A tyrosine set between a glutamate and a proline marks this site on a DUF1573 domain-containing protein from Bacteroidales. It lies in a loop, with further loops, short stretches of strand and a helix nearby. Every structure and binding outcome here is computed, not measured.

The target sequence is: MPMQAARKLTKISFDKLTYDFGTIYEKDGNATCTFRFVNEGKTPLVILRAQASCGCTVPSYPEYPIAPGDTAEMKVEYRTRHRPGEFSKYIFVYSNTKPDRTTLQIKGVVIPDNGGNSTKPSTRNYRSGELRTRTVSE

Our starting design, an 88-residue minibinder, is: DLRRLIRRFRRIYRRGRYSSREYKRIFEELRRTNGEAYRLLLRMMFVMKYTDNPGEYRRFRRSIAEQFRNPEDRRMALELLDELERER

The two are predicted to dock like this:
């Protein structure tokens, strides 16, 4: 058998591995970004799966082979609702490449939608609202 | 229909020229109409990796034999897998 391991695997190259949303606002809804990639090898590129570090991060990718030399996109949505504050999340992309896992990162800061959601004045005013984040289940 | 989609895939593959656009059409139709066949073909295309892991190939081949309830679909899927392996 000829040594064809390099020919069978292909090469994926992303335009970036980290996307910084900067400051984003909960009131503006979910945030999205795009990671562009190229099949730089000689065989079809397959994204087998993309796993995010949290359910708040939803990757979307081509669910079909990408021909050699072609470009494609992985879109990532970050669900901001009930998630104020700084975030850093990872997406693990598995493909028929060496290495077979590429780690992407999104990060940023979510400014909450504070529609005056304070209750009646409270004697516990010494707790700063700026230092408290609510845990939100989704 | 699985047989028609596999024949279309084979035709593109045998031309020796890969078209992302044609792959997209075939796989999107498969995903919409036969999710089991879609996942199978995607895994078969991933096959190019398992030459360095013969145990994984054997496990994958066994899983194909167990997944398809229709014997003709099973045979067609295994024939395609063997064809892809020969391309190595």
């Amino acid at each position: 058998m000829p040594m064809q391991a390099a020919r069978k695997l292909t090469k994926i190259s992303f335009d970036k591995l980290t996307y910084d949303f900067g400051t984003i606002y909960e009131k503006d809804g979910n945030a999205t970004c795009t990671f562009r990639f190229v099949n730089e090898g000689k065989t079809p590129l397959v994204i087998l799966r993309a796993q995010a570090s949290c359910g708040c991060t939803v990757p979307s990718y081509p669910e079909y082979p990408i021909a050699p030399g072609d470009t494609a996109e992985m879109k990532v949505e970050y669900r901001t609702r009930h998630r104020p504050g700084e975030f850093s999340k990872y997406i693990f992309v598995y493909s028929n490449t060496k290495p077979d896992r590429t780690t992407l990162q999104i990060k940023g800061v979510v400014i909450p939608d504070n529609g005056g959601n304070s209750t009646k004045p409270s004697t516990r005013n010494y707790r700063s609202g700026e230092l408290r984040t609510r845990t939100v289940s989704e | 229909d699985l047989r028609r989609l596999i024949r279309r895939f084979r035709r593109i593959y045998r031309r020796g020229r890969y078209s992302s656009r044609e792959y997209k059409r075939i796989f999107e139709e498969l995903r919409r109409t036969n999710g089991e066949a879609y996942r199978l073909l995607l895994r078969m295309m991933f096959v190019m990796k398992y030459t360095d892991n013969p145990g994984e190939y054997r496990r994958f081949r066994r899983s194909i034999a167990e997944q398809f309830r229709n014997p003709e679909d099973r045979r067609m899927a295994l024939e395609l897998l063997d064809e892809l392996e020969r391309e190595r």

The binder's helix 2 lies along the target loop that carries that tyrosine, Y64. Helix 3 crosses the target's P44, V46 and L48 and reaches K8 and D100.

We begin with K24R and Y38H. The binder's K24, in helix 2, rests against target Y64, while Y38, in helix 3, hydrogen-bonds to both the side chain and backbone of target E63. The prediction is that this is probably a better binder, and it becomes the current lead. R24 stays on Y64, and H38 keeps the backbone bond while giving up the other. Arginine suits an aromatic face, but neither mutation can be credited separately.

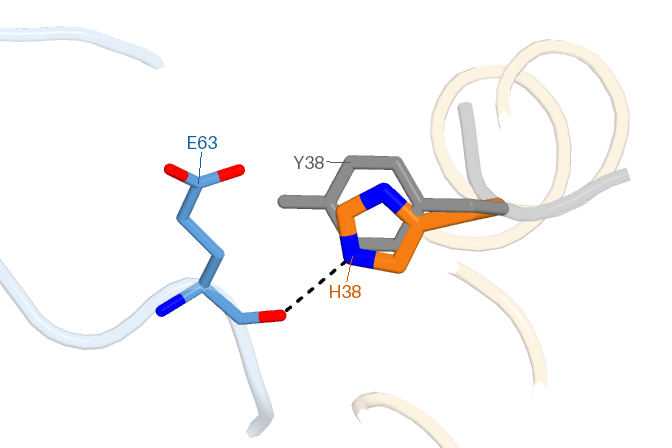
Y38H beside target E63, with the old side chain gray, the new one orange and target residues blue. Here and below, any dashes link polar atoms that lie close in one sampled model; the text follows the consensus of the predictions, so the two can differ.

R88L changes the binder's C-terminal residue, which only grazes target Q4 and R7. The model gives impaired binding, so we keep the arginine. L88 brushes Q4 alone, and binder R31 loses its contact with target E63. Leucine may be a poor match for this polar edge.

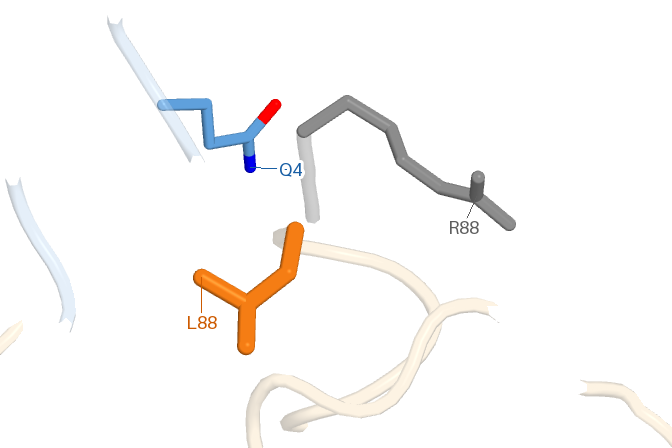
R88L near target Q4, with the old binder laid onto the new pose.

The next step pairs R43F with F46R in helix 3. R43 just reaches target L48, whereas F46 sits against L48, S95 and N96. The change seems to hurt predicted binding and is dropped. The binder shifts, R46 turns to hydrogen-bond with the backbone of target I47 and E63, and F43 hardly engages L48. Losing the ring at 46 is a plausible cause, though the mutations are confounded.

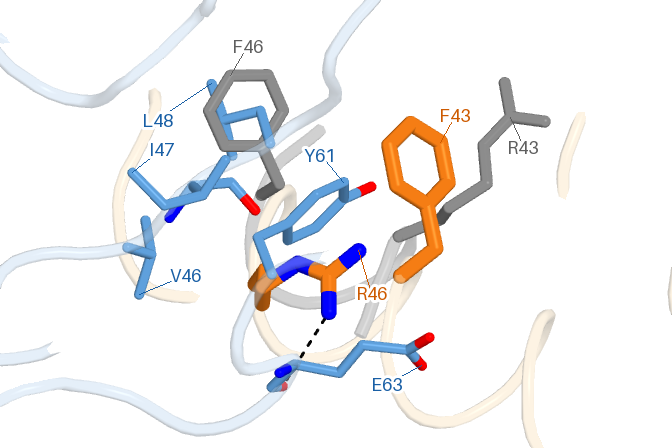
F46R and R43F near target V46, I47, L48, Y61 and E63, with the old binder laid onto the new pose.

S20T alters a helix 2 serine that hydrogen-bonds to target D70 and the backbone of A67. Swapping in threonine is expected to make a stronger binder, and we carry it forward. T20 keeps both bonds, adds a backbone bond to D70 and nestles against Y64 and I66, while binder K49 regains its salt bridge to target D100. The methyl group probably fills spare room without displacing the hydroxyl.

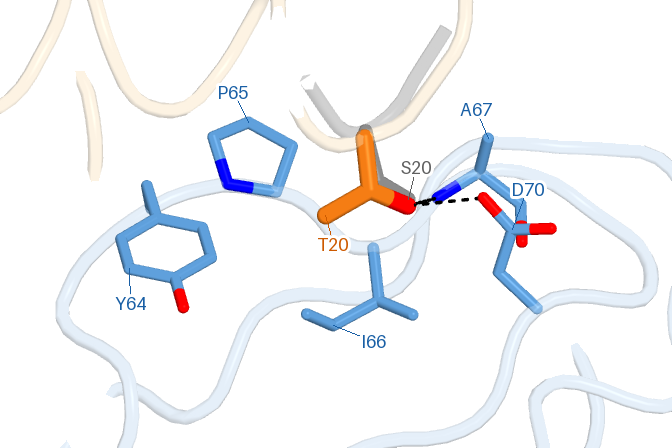
S20T among target Y64, P65, I66, A67 and D70.

F46K replaces the ring that covers target L48, S95 and N96. Per the model, binding moves downward from the current lead, so F46 stays. Lysine retains only L48, and binder M45 leaves target P44. A slender, charged chain presumably covers this patch less well.

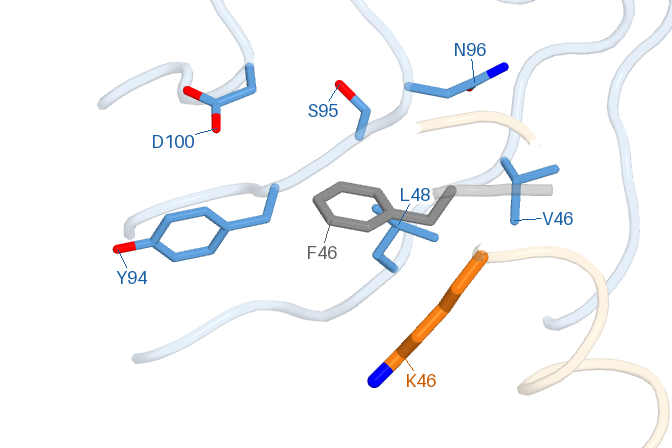
F46K with target V46, L48, Y94, S95, N96 and D100.

Now L42R comes with F46M. In helix 3, L42 touches target V46 and E63, and F46 occupies its usual patch. Predicted affinity is about flat, and the current lead stands. The binder shifts: R42 hydrogen-bonds to the backbone of I47, L48 and E63, M46 reaches only L48, and H38 loses its bond to E63. Gains and losses may roughly cancel.

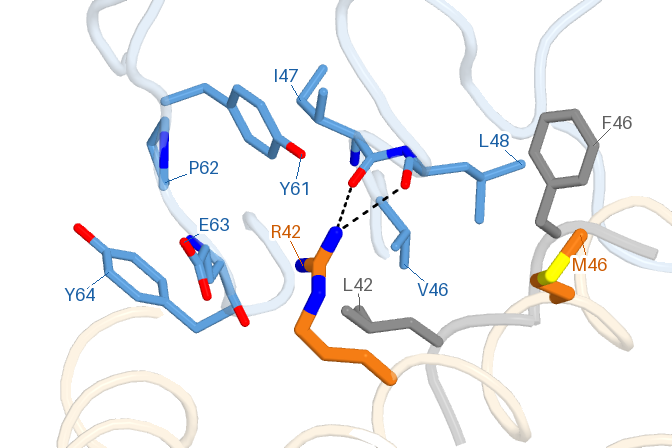
L42R and F46M near target V46, I47, L48 and Y61 through Y64.

R24F and H38R revisit the residues lying against target Y64 and bonding to the E63 backbone, respectively. The pair is predicted to be a worse binder and is set aside. F24 still meets Y64, but R38 finds no lasting partner, and the binder moves so that R39 pairs with E63 in place of R31. Losing the histidine's bond could be responsible, though this step cannot isolate it.

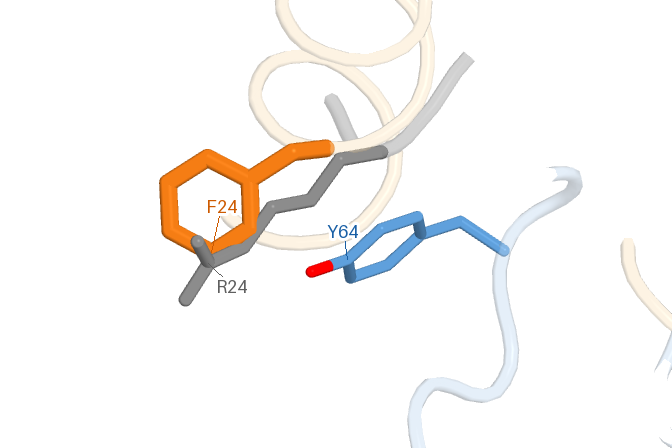
R24F against target Y64.

F60K lies in helix 4, where the phenylalanine has no regular contact with the target. The model returns improved binding, making this the current lead. K60 stays clear of the target too. Binder R43 settles against target L48, while T20 eases away from D70 and M45 from P44. These small rearrangements do not clearly explain the gain.

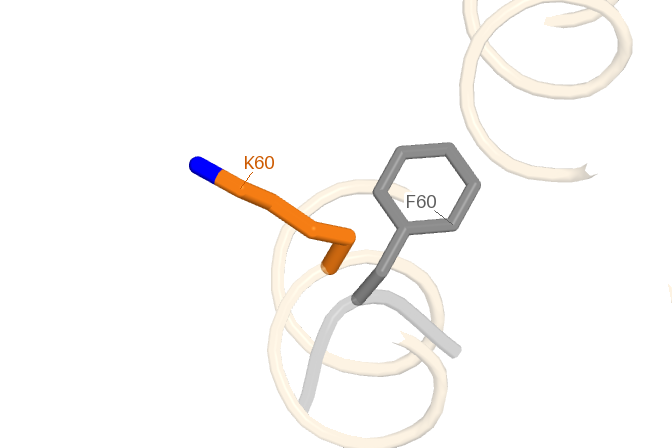
F60K, with the old binder laid onto the new pose and no target residue close enough to draw.

R25E reverses the charge of a helix 2 residue that does not engage the target. The change seems to help predicted binding, and we keep it. E25 makes no contact either, so the interface offers no explanation. An acid might relieve repulsion within this arginine-rich binder.

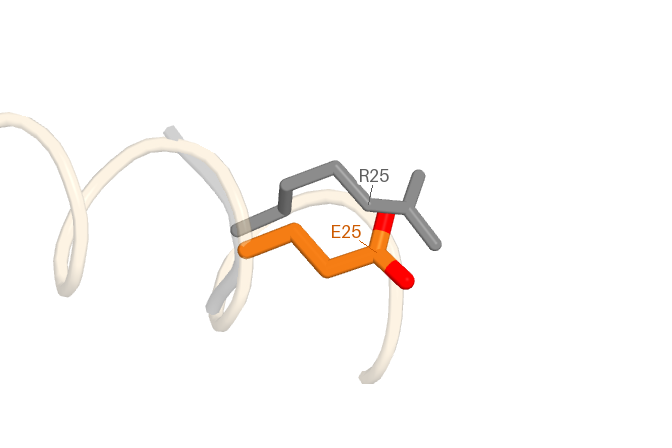
R25E, with no target residue close enough to draw.

M48F changes the helix 3 methionine that leans on target K8. Putting in phenylalanine is expected to leave a weaker binder, so M48 remains. F48 fails to hold K8, and in the following loop binder T51 and D52 lose target K8 and A5. A rigid ring probably fits against the target's helix less readily than a flexible chain.

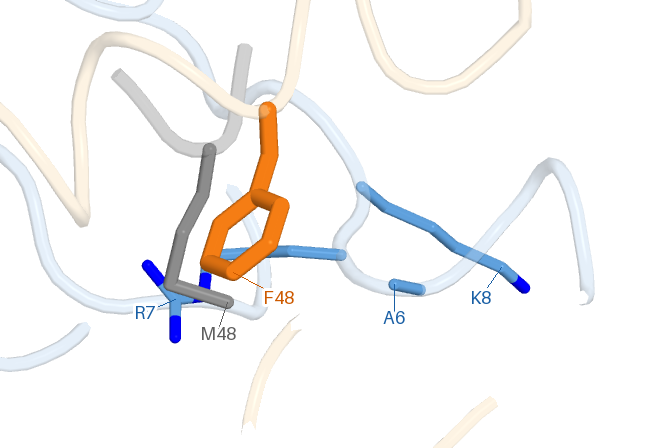
M48F near target A6, R7 and K8.

L84A shortens a helix 5 leucine that only skims target K8. Modelled binding falls sharply, and the mutation is discarded. A84 is out of reach, binder M48 and T51 both lose K8, and the salt bridge from K49 to target D100 goes. I suspect the leucine props up this part of the binder.

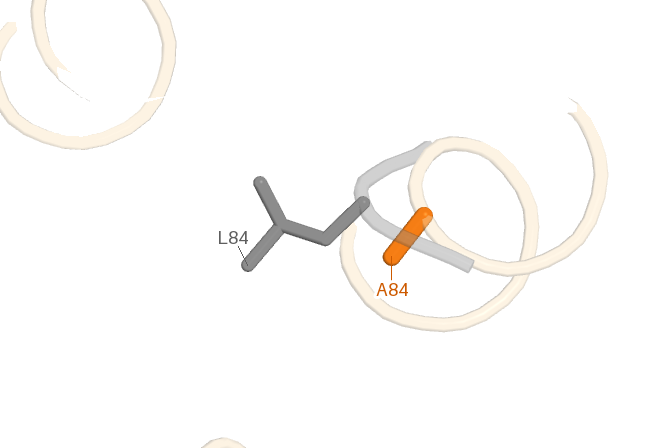
L84A, with no target residue close enough to draw.

M45K replaces the helix 3 methionine lying across target V46 and P65. Predicted affinity is far down, so the current lead is unchanged. The binder shifts, with K45 now against target P2, V46 and L48, while H38 loses its bond to E63 and F46 loses S95. A charge is probably hard to accommodate on this nonpolar surface.

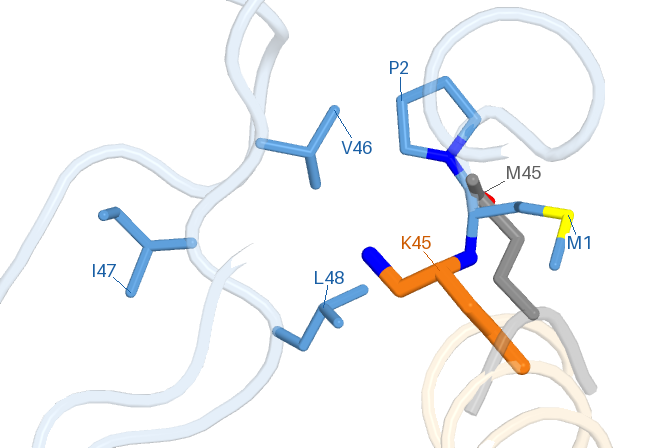
M45K near target M1, P2, V46, I47 and L48, with the old binder laid onto the new pose.

R14D changes a helix 1 arginine with no stable partner on the target. This is predicted to be a much worse binder, and we leave it behind. D14 has no partner either, and the contacts do not account for the drop. Aspartate is a poor helix former, which may matter here.

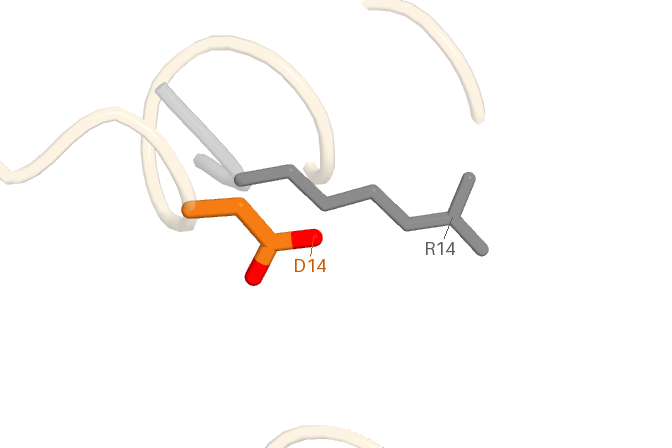
R14D, with no target residue close enough to draw.

Y13W enlarges the helix 1 ring that rests on target P44. The model shows essentially unaltered binding, and we stay with tyrosine. W13 keeps P44, although binder T51 slips off target K8. Either aromatic face appears to suit the proline.

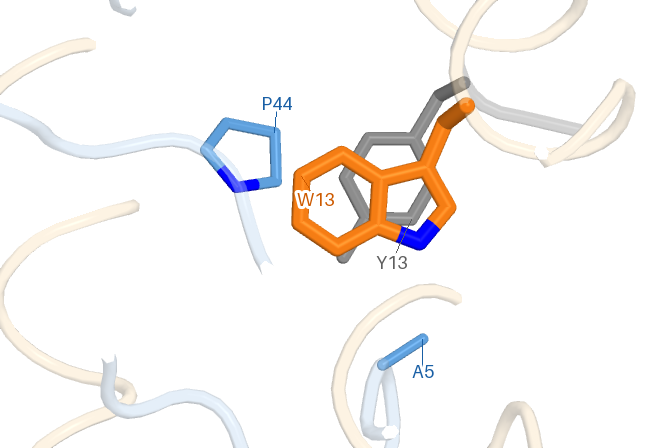
Y13W with target A5 and P44.

M45K and F46K are then combined. In the current lead, M45 covers target V46 and P65, and F46 covers L48, Y94, S95 and N96. The change seems to hurt predicted binding badly and is rejected. The model cannot place this binder reliably, so I would not interpret its contacts. Each lysine was already unfavorable alone.

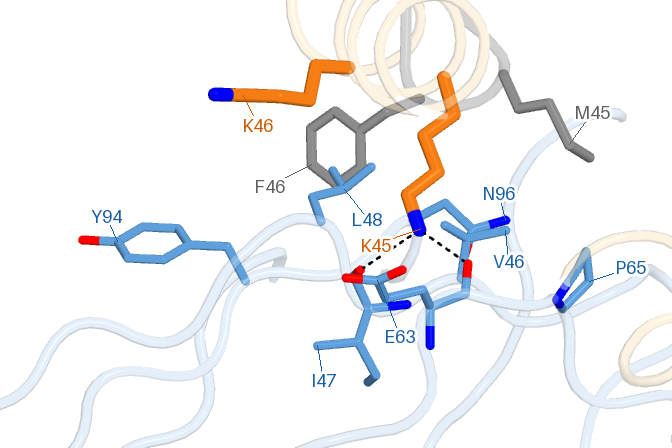
M45K and F46K with target V46, I47, L48, E63, P65, Y94 and N96.

Another step joins Y13W to F46K, changing the rings on target P44 and on the patch around L48. Swapping in both is expected to give a much weaker binder, so neither is kept. W13 holds P44, but K46 retains only L48 and comes close to the target's R49, a like charge. The single mutations point to the lysine as the likelier cause.

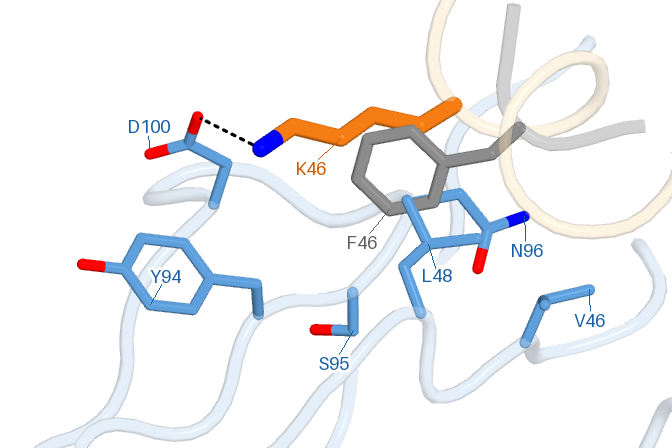
F46K with target V46, L48, Y94, S95, N96 and D100.

Y13V puts a small, branched residue in place of the ring on target P44. Per the model, binding moves steeply downward, and Y13 stays. Valine loses the proline, binder Y18 comes off target A67 and P68, and M45 leaves V46. Since tryptophan was tolerated, this position probably needs the reach of a large side chain.

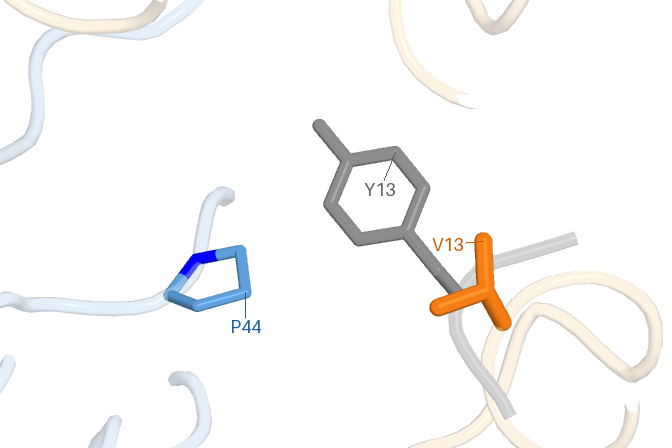
Y13V near target P44.

M48F returns alongside Q67N. M48 lies against target K8, while Q67, in helix 4, is not engaged with the target. Predicted affinity drops a long way, and the pair is dropped. F48 only brushes K8, N67 touches nothing on the target, and binder T51 and D52 again lose their partners. That echoes M48F alone, though Q67N may add to the cost.

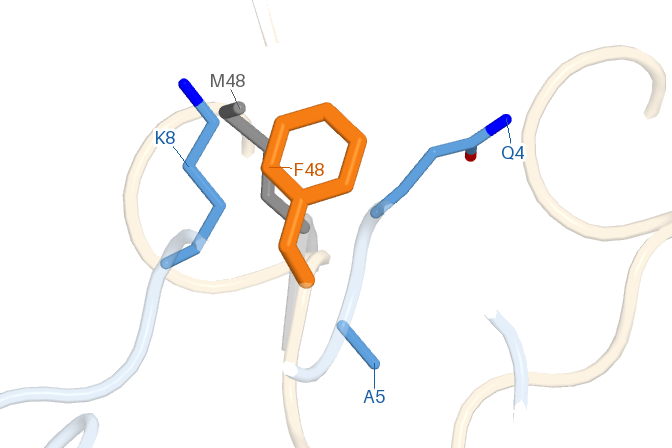
M48F near target Q4, A5 and K8.

E85D shortens a helix 5 glutamate in glancing contact with target Q4 and K8. The prediction is a worse binder, so E85 is retained. D85 forms a salt bridge with target R7, but binder T51 loses K8. The new ion pair apparently does not make up for that loss, or perhaps for a less stable helix.

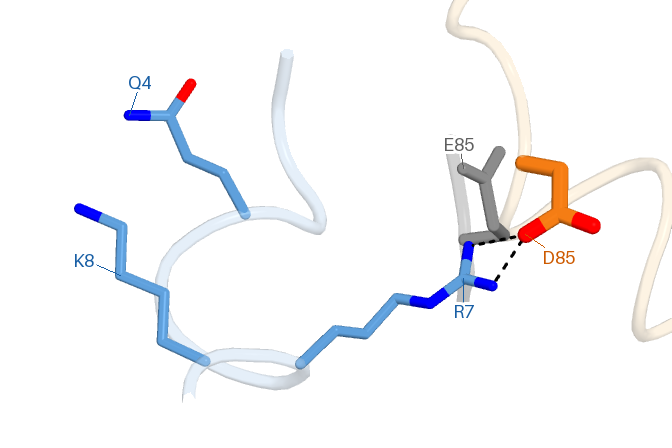
E85D with target Q4, R7 and K8.

The best design overall is the one reached at R25E, carrying S20T, K24R, R25E, Y38H and F60K. It is predicted to bind far better than the start, and its modelled interface is confident.

Its sequence is: DLRRLIRRFRRIYRRGRYSTREYREIFEELRRTNGEAHRLLLRMMFVMKYTDNPGEYRRKRRSIAEQFRNPEDRRMALELLDELERER

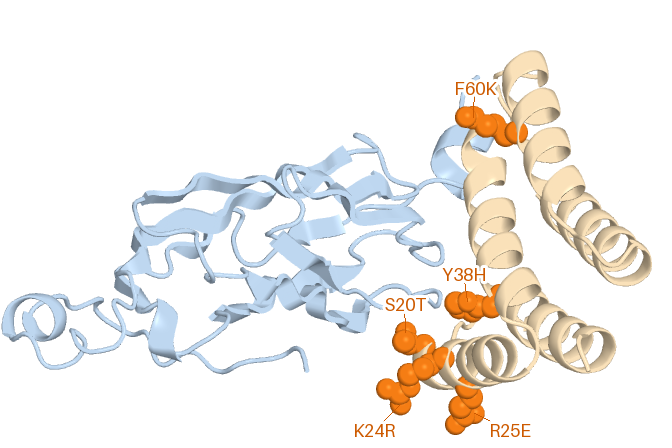
The final complex, with the target pale blue, the binder pale orange and the side chains that differ from the start as orange spheres.

For this target, the predictions favor nonpolar cover over the middle of the site. That means a large aromatic at binder position 13 for target P44, methionine at 45 for V46 and P65, and phenylalanine at 46 for the patch around L48. The binder's Y18, Y23 and F27, never varied, extend that cover over the target's prolines and Y64. Around it, the favored design has threonine at 20 bonding to A67 and D70, arginine at 24 on Y64, histidine at 38 on the E63 backbone and a flexible methionine at 48 on K8. Binder R31 and K49 supply salt bridges to target E63 and D100.

The predictions argue against lysine at 45 or 46, phenylalanine at 48, shrinking 13 to valine, and the trims L84A and E85D. Positions away from the target deserve care too: the model favors glutamate at 25 and lysine at 60 but strongly disfavors aspartate at 14, for reasons the contacts do not reveal.